A nanobody against bacterial inosine-5'-monophosphate dehydrogenase

Target sequence: MMCPVCGYDNLPGEEMCASCLQPLTQLDEPQPRDPLSEALMRTEVRELRPQKPITVLPTTSVRDAIRRMVEFSIGAVLVVNESGQLVGIFSERDVLMRVVGLHEQFENLPVSLFMTPNPEGVKDDHSVLFAVHKMDAGDYRHLPVVRDCKPLGVISARDILRFITNHL

Starting nanobody: QVQLQESGGGLVQAGGSLRLSCAASGSIFSIKLVDWDRQAPGKQRELVATINNIGVTAYADSVKGRFTISRDNAKNTVYLQMNSLKPEDTAVYYCNAFIKTLSGTEGHYWGQGTQVTVSS

Structure prediction before any mutation:
Amino acid sequence: MMCPVCGYDNLPGEEMCASCLQPLTQLDEPQPRDPLSEALMRTEVRELRPQKPITVLPTTSVRDAIRRMVEFSIGAVLVVNESGQLVGIFSERDVLMRVVGLHEQFENLPVSLFMTPNPEGVKDDHSVLFAVHKMDAGDYRHLPVVRDCKPLGVISARDILRFITNHL
Amino acid sequence: QVQLQESGGGLVQAGGSLRLSCAASGSIFSIKLVDWDRQAPGKQRELVATINNIGVTAYADSVKGRFTISRDNAKNTVYLQMNSLKPEDTAVYYCNAFIKTLSGTEGHYWGQGTQVTVSS
């Protein structure tokens, strides 16, 4: 049984979600609902149509990674190894917190020094509500969409806001 | 509060070795990145070596093959092993780190520096 909040697949008959502790026994009971939260729960990440991710290698320089973010007007790049597996995420926050104001030498260093390694991602069949929860819990503004350890796309807070705007 | 303390500097003859330590103390959740910088008199501060929380390292070209950065997470200490020292390595060596505290705050912290002098 899939938890409607976090997407974890629980054993049949469980009273609480093993992942997020959401009560599972109350799913069929009448209760007040927020129409937006309902839409987020029933909408899958794939329905946001995540764009193809902009990727770099761990050896890509910080300078080149920043240029990619500027060129494509995106807030994060995904770091993939030579097999195409996701190993990190490098965001505009990483630039602001670690790179701005440093010696020019840091621009030539590999992005793997500054990236968030092994980032949490979502599957394309997870609910949008689950993705929102992941962003909030981890204080992420970007979340990779992953299948078999490989990135399929990225969703952003802006993508979520666009969805919300279309359902007001 | 988080503090960094360098140690292990001193006077050594050319060809010798020193091991610098940078010990972090305080309410530390994780040390995400540590740099060793150096500054010789009249020169700009330069990056010497760096190591992150998953063991990725980088070195200045002038020290590659001679210096090794390492860390001991149990002791919150980062080391710079300096071998085959040259007079050109004479400088004040500083550690600095990007640290997440137990309260969740992230920021940069700097040590006061330790002098390394290599005589010819």

Numbering runs sequentially along each chain, not by an antibody scheme. Every structure and outcome here is computed, and none has been tested experimentally.

The site is a stretch of helix and loop between target R93 and P117. The binder's L33 lies against target F114, while its T50, N52 and V56 gather around target L113. Binder D35 and the framework residues R45 and L47 cover the region from target H103 to L109. In CDR3, F98 rests on target M97 and R98, E106 forms a salt bridge with target R93, and H108 hydrogen-bonds to the target M97 backbone. This design is our first baseline, and each mutant is compared with the baseline current at the time.

L33H+N53M is predicted to make the nanobody a far looser binder. L33 had rested on target F114 and N53 had grazed target P117, but the mutant has no reliable placement. A polar imidazole may suit that greasy surface poorly, though either mutation could be responsible.

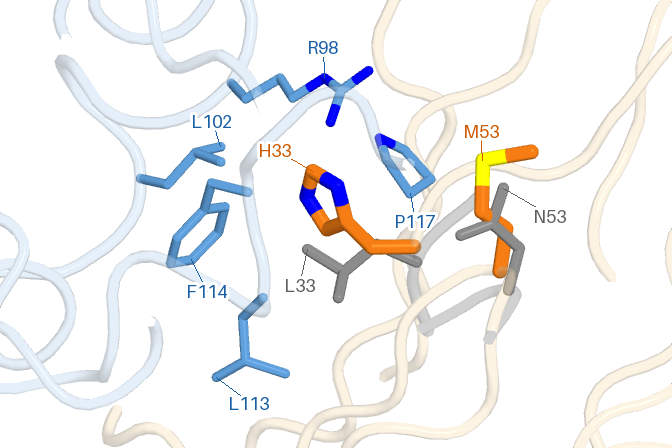
L33H+N53M near target L113, F114 and P117, with old side chains gray, new ones orange and target residues blue. These views use one predicted model apiece and draw its polar contacts as dashes; a bond that most other predictions lack is treated as absent in the text.

Provided S30E+G55D is present, the binder's predicted hold tightens, and this becomes the baseline. Neither position touches the target steadily, before or after. Binder R45 gains a backbone hydrogen bond with target H103, but the contacts do not explain how the two added carboxylates would help.

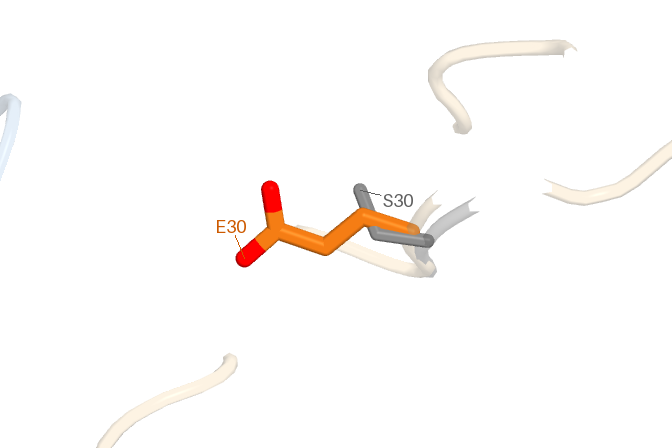
S30E, with no target residue close enough to be drawn.

Following A58V+F98R, the nanobody is predicted to bind much more weakly. V58 reaches target P110, but the new arginine only brushes target M97, where the phenyl ring had covered both M97 and R98. Binder D35 and L47 also leave target F106. Replacing a ring with a positive charge beside a target arginine is a plausible cause.

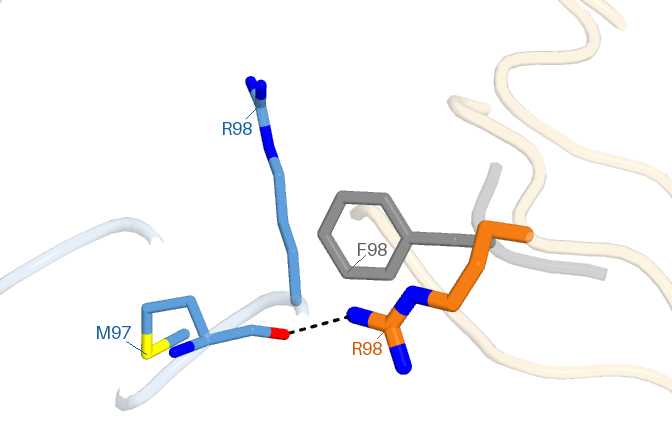
F98R beside target M97 and R98.

In the model, T50V+T57F probably enhances recognition of the target, and both mutations are carried forward. Valine keeps the contact with target L113 while swapping threonine's hydroxyl for a methyl, which should suit a leucine neighbor. F57, like T57, only skims that residue. Elsewhere, binder D35 and D37 now hydrogen-bond to target H103, as D35 leaves target F106 and R45 loses its backbone bond.

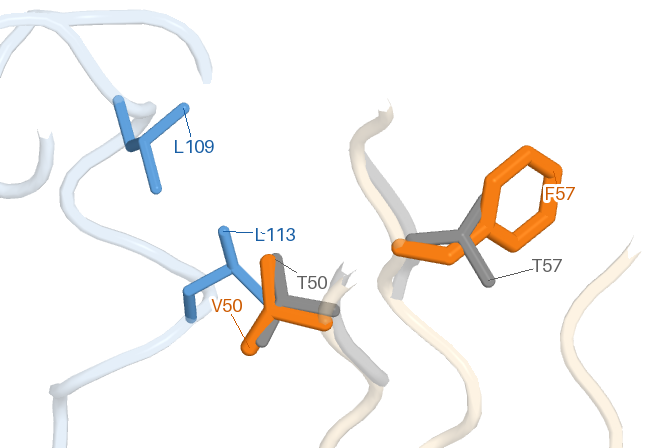
T50V+T57F near target L109 and L113.

What L33I+E106L produces is much weaker predicted binding. Isoleucine touches target L113 and F114, as leucine does in this baseline, but L106 cannot replace the salt bridge to target R93. The hydrogen bonds from binder D35 and H108 go too, so the disturbance seems to spread beyond the lost charge pair.

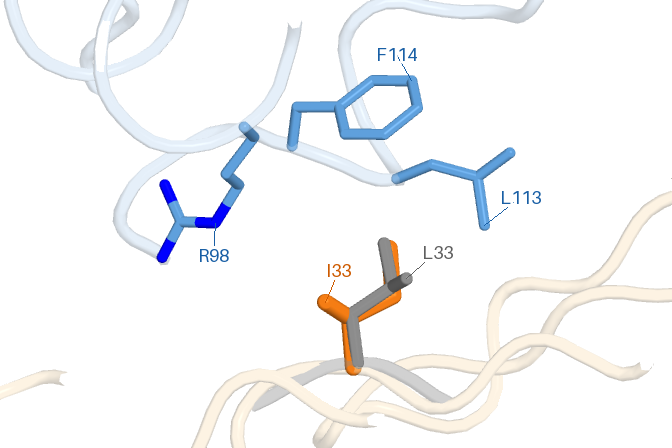
L33I among target R98, L113 and F114.

With F98M+G104L, the nanobody is predicted to bind less avidly. Methionine still lies on target M97 and R98, and binder position 104 makes no steady contact either way. The contacts leave the loss unexplained; a flexible chain may cover less than a flat ring, or CDR3 may miss its glycine.

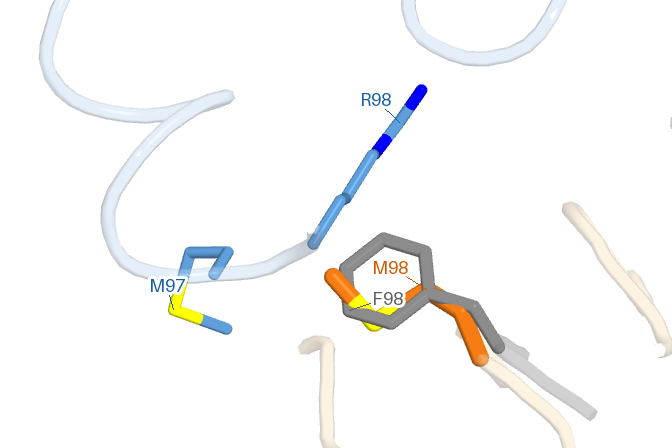
F98M against target M97 and R98.

K32W+H108Y is expected to make a looser binder. Tryptophan settles on target R98, which lysine had barely reached. Tyrosine keeps target L102 and adds R98, but its hydrogen bond moves from the backbone of target M97 to that of R98. Binder D35 loses its bond to target H103, so the extra aromatic packing may come at the expense of polar fit.

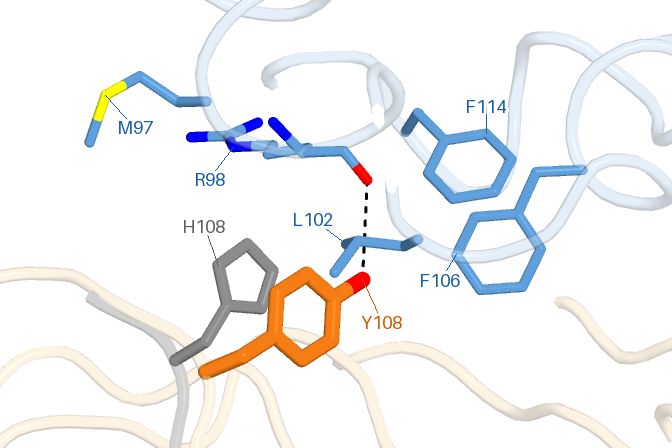
H108Y among target M97, R98, L102, F106 and F114.

Once V50D+F57L is present, the modelled hold loosens sharply, and no dependable pose remains. V50 had sat against target L113, with F57 at the fringe of that contact. I suspect the cost of burying a carboxylate against a leucine, though F57L is not tested alone.

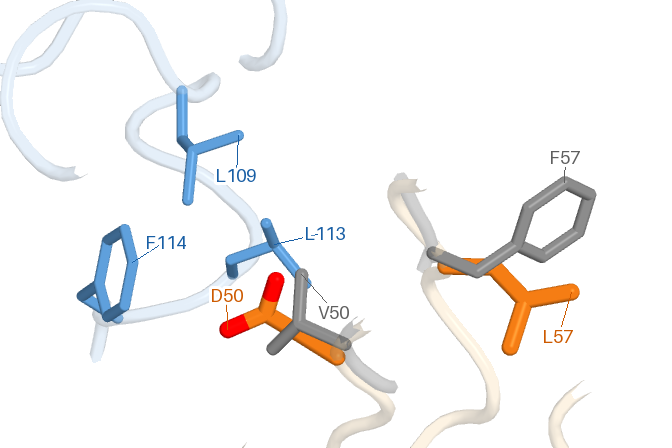
V50D+F57L near target L109, L113 and F114.

After V50K+I51P, the nanobody is computed to bind far more weakly, again without a convincing pose. Lysine brings length and charge to the spot where valine met target L113. Proline, replacing an isoleucine that hardly touched the target, removes a backbone NH and could distort the strand leading into CDR2.

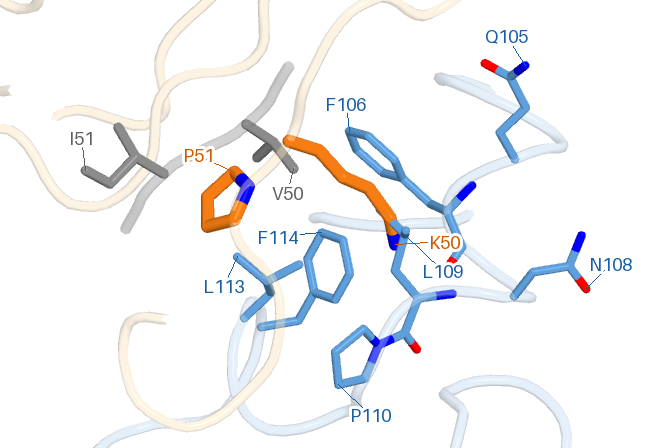
V50K+I51P laid onto the baseline pose, near target F106, L109, L113 and F114.

According to the model, A58N+F98H probably impairs recognition. N58 makes fuller contact with target L109, and histidine keeps phenylalanine's partners, target M97 and R98. However, binder K32 now sits near the like charge of target R98, and D35 loses its bond to target H103. A smaller, more polar ring may seat CDR3 less well.

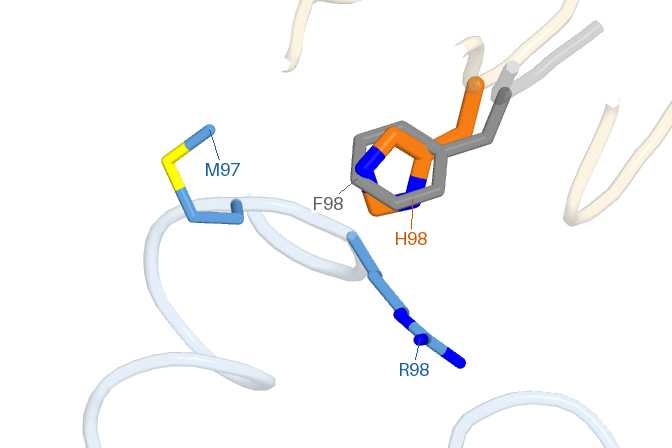
F98H against target M97 and R98.

V50H+F98M yields much weaker predicted binding. The contacts of V50 with target L113 and of F98 with target M97 and R98 give way to an uncertain pose. Since the earlier mutant carrying F98M stayed docked, suspicion falls on the bulkier, polar histidine at binder position 50.

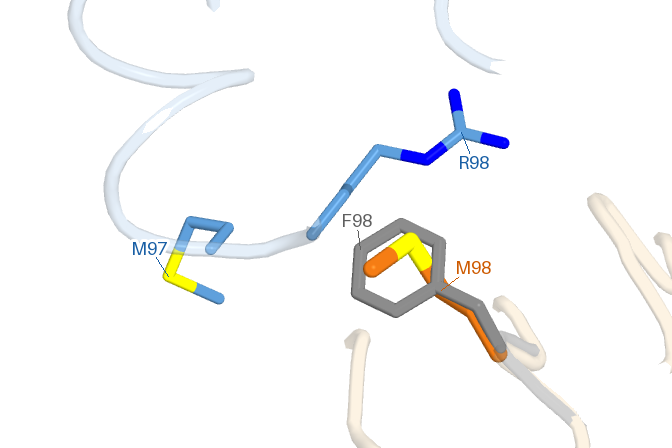
F98M laid onto the baseline pose, beside target M97 and R98.

With E106Y+H108W, the nanobody is expected to hold the target less tightly. W108 keeps the hydrogen bond to the target M97 backbone and spreads over target R98, L102 and F106. Y106 lies on target M97 but gives up the salt bridge to target R93, a loss the added packing apparently cannot repay.

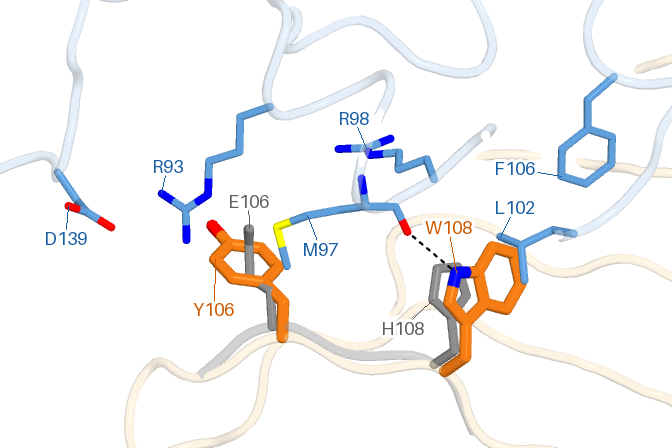
E106Y+H108W among target R93, M97, R98, L102 and F106.

L33F+E106D is computed to give a looser binder. F33 keeps target F114 but trades L113 for R98 and L102, and binder D35 loses its bond to target H103. Aspartate preserves glutamate's charge without making the salt bridge to target R93, presumably because it is one methylene too short.

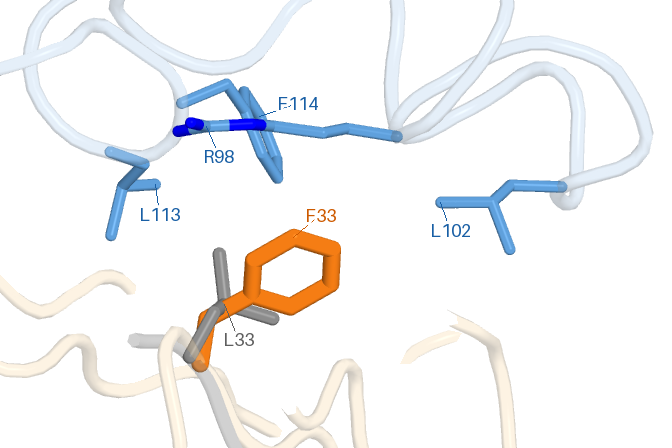
L33F among target R98, L102, L113 and F114.

Provided L33M+N53Q is present, the hold is predicted to tighten, and this mutant becomes the baseline. Flexible, unbranched methionine touches target F106 and F114, where leucine touched L113 and F114, and its sulfur should suit those aromatic neighbors. The longer Q53 rests on target P117, which asparagine only grazed. Either could supply the gain, which comes despite binder L47 losing its backbone bond to target Q105.

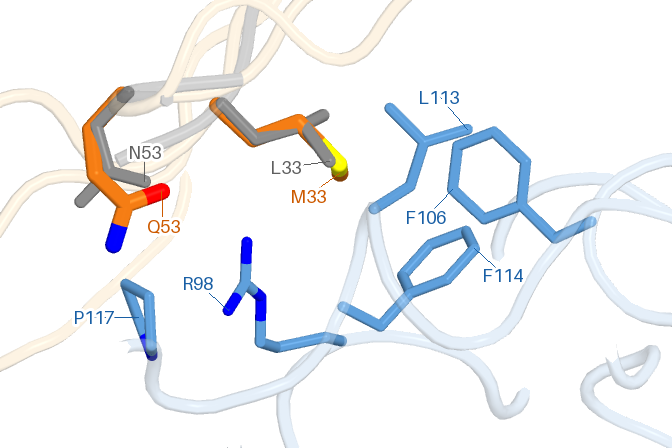
L33M+N53Q near target F106, L113, F114 and P117.

Following D35L+E106K, the nanobody is expected to bind more weakly. L35 exchanges a hydrogen bond to target H103 for contact with target L102, and K106 reverses the charge that paired with target R93. Binder L47 and H108 pick up hydrogen bonds involving backbone atoms, but these seem insufficient compensation.

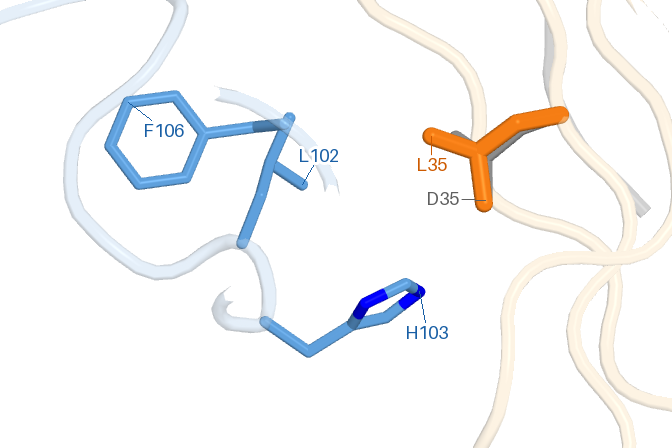
D35L near target L102, H103 and F106.

In the model, M33W+H108W probably impairs recognition severely. W33 touches target L113 and F114 but not F106, while W108 keeps histidine's contacts and adds target R98. Binder D35 and D37 both lose their hydrogen bonds to target H103, suggesting that the two bulky indoles push that part of the interface out of register.

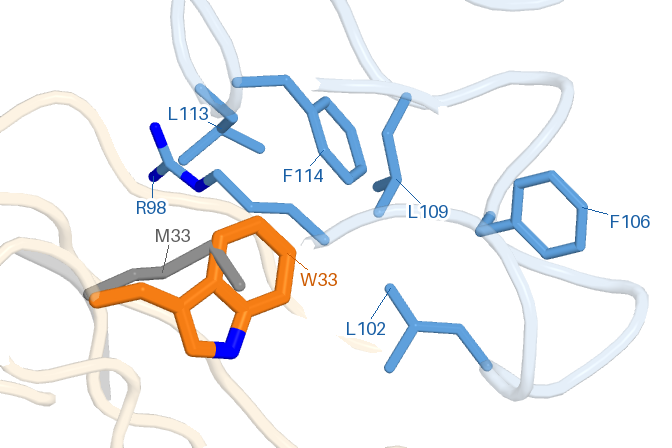
M33W among target R98, L102, F106, L113 and F114.

What M33I+D35E produces is weaker computed binding. Glutamate preserves the hydrogen bond to target H103, while isoleucine keeps target F114 but trades F106 for L113. The contacts change little, so the cause is uncertain; the branched isoleucine or the longer acid may fit less comfortably.

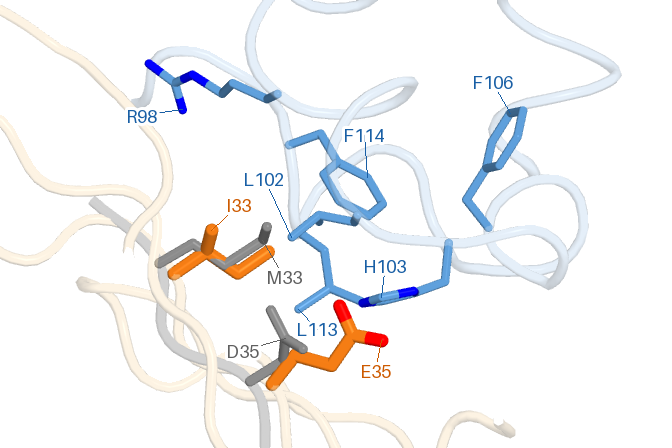
M33I+D35E near target H103, F106, L113 and F114.

With M33L+H108N, the nanobody is predicted to bind about as it did before, and the baseline stays. Leucine returns to target L113 and F114, and binder L47 regains its bond to target Q105. Asparagine reproduces histidine's hydrogen bond to the target M97 backbone and its contact with L102, suggesting that a compact donor is enough there.

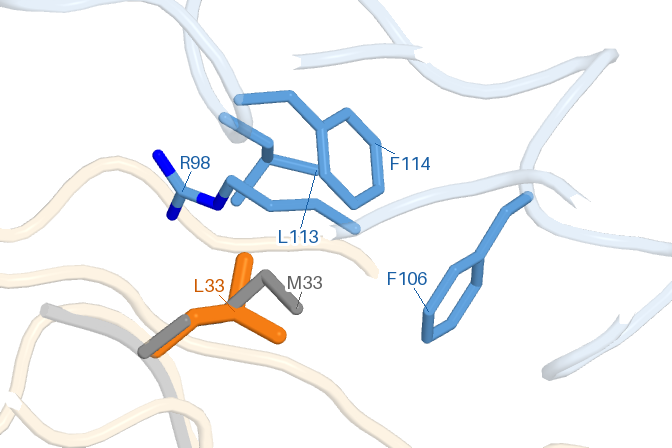
M33L near target F106, L113 and F114.

The best design overall is therefore S30E+L33M+T50V+N53Q+G55D+T57F, which has a confidently modelled interface and is predicted to bind far better than the starting nanobody.

Final nanobody: QVQLQESGGGLVQAGGSLRLSCAASGSIFEIKMVDWDRQAPGKQRELVAVINQIDVFAYADSVKGRFTISRDNAKNTVYLQMNSLKPEDTAVYYCNAFIKTLSGTEGHYWGQGTQVTVSS

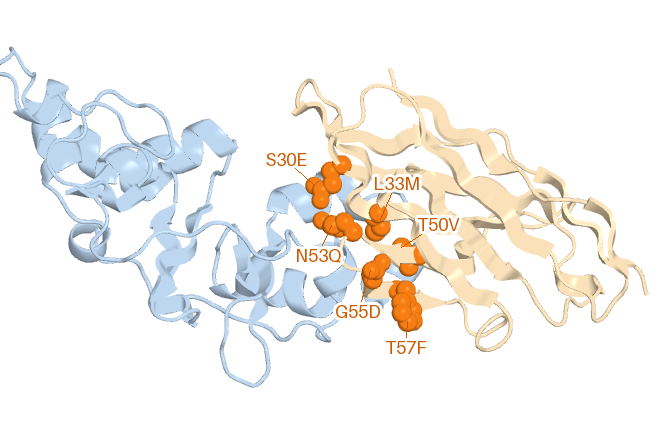
The final complex, with the target pale blue, the binder pale orange and side chains that differ from the start shown as orange spheres.

The predictions favor a close nonpolar fit over target F106, L113 and F114, although paired mutations leave each position's share an inference. Binder position 33 does best with methionine or leucine, and position 50 with a small, uncharged residue such as valine. Phenylalanine at binder 98 covers target M97 and R98, while Q53 and I54 meet target P117.

Around that core, the predictions favor well-placed polar groups: binder D35 and D37 for target H103, N52 for the backbone of target S112 and L113, a full-length glutamate at binder 106 for target R93, and histidine or asparagine at binder 108 for the target M97 backbone. They argue against charge or histidine at binder 50, against aromatic rings or isoleucine at 33, against large aromatics at 108, and against giving up the salt bridge for extra packing.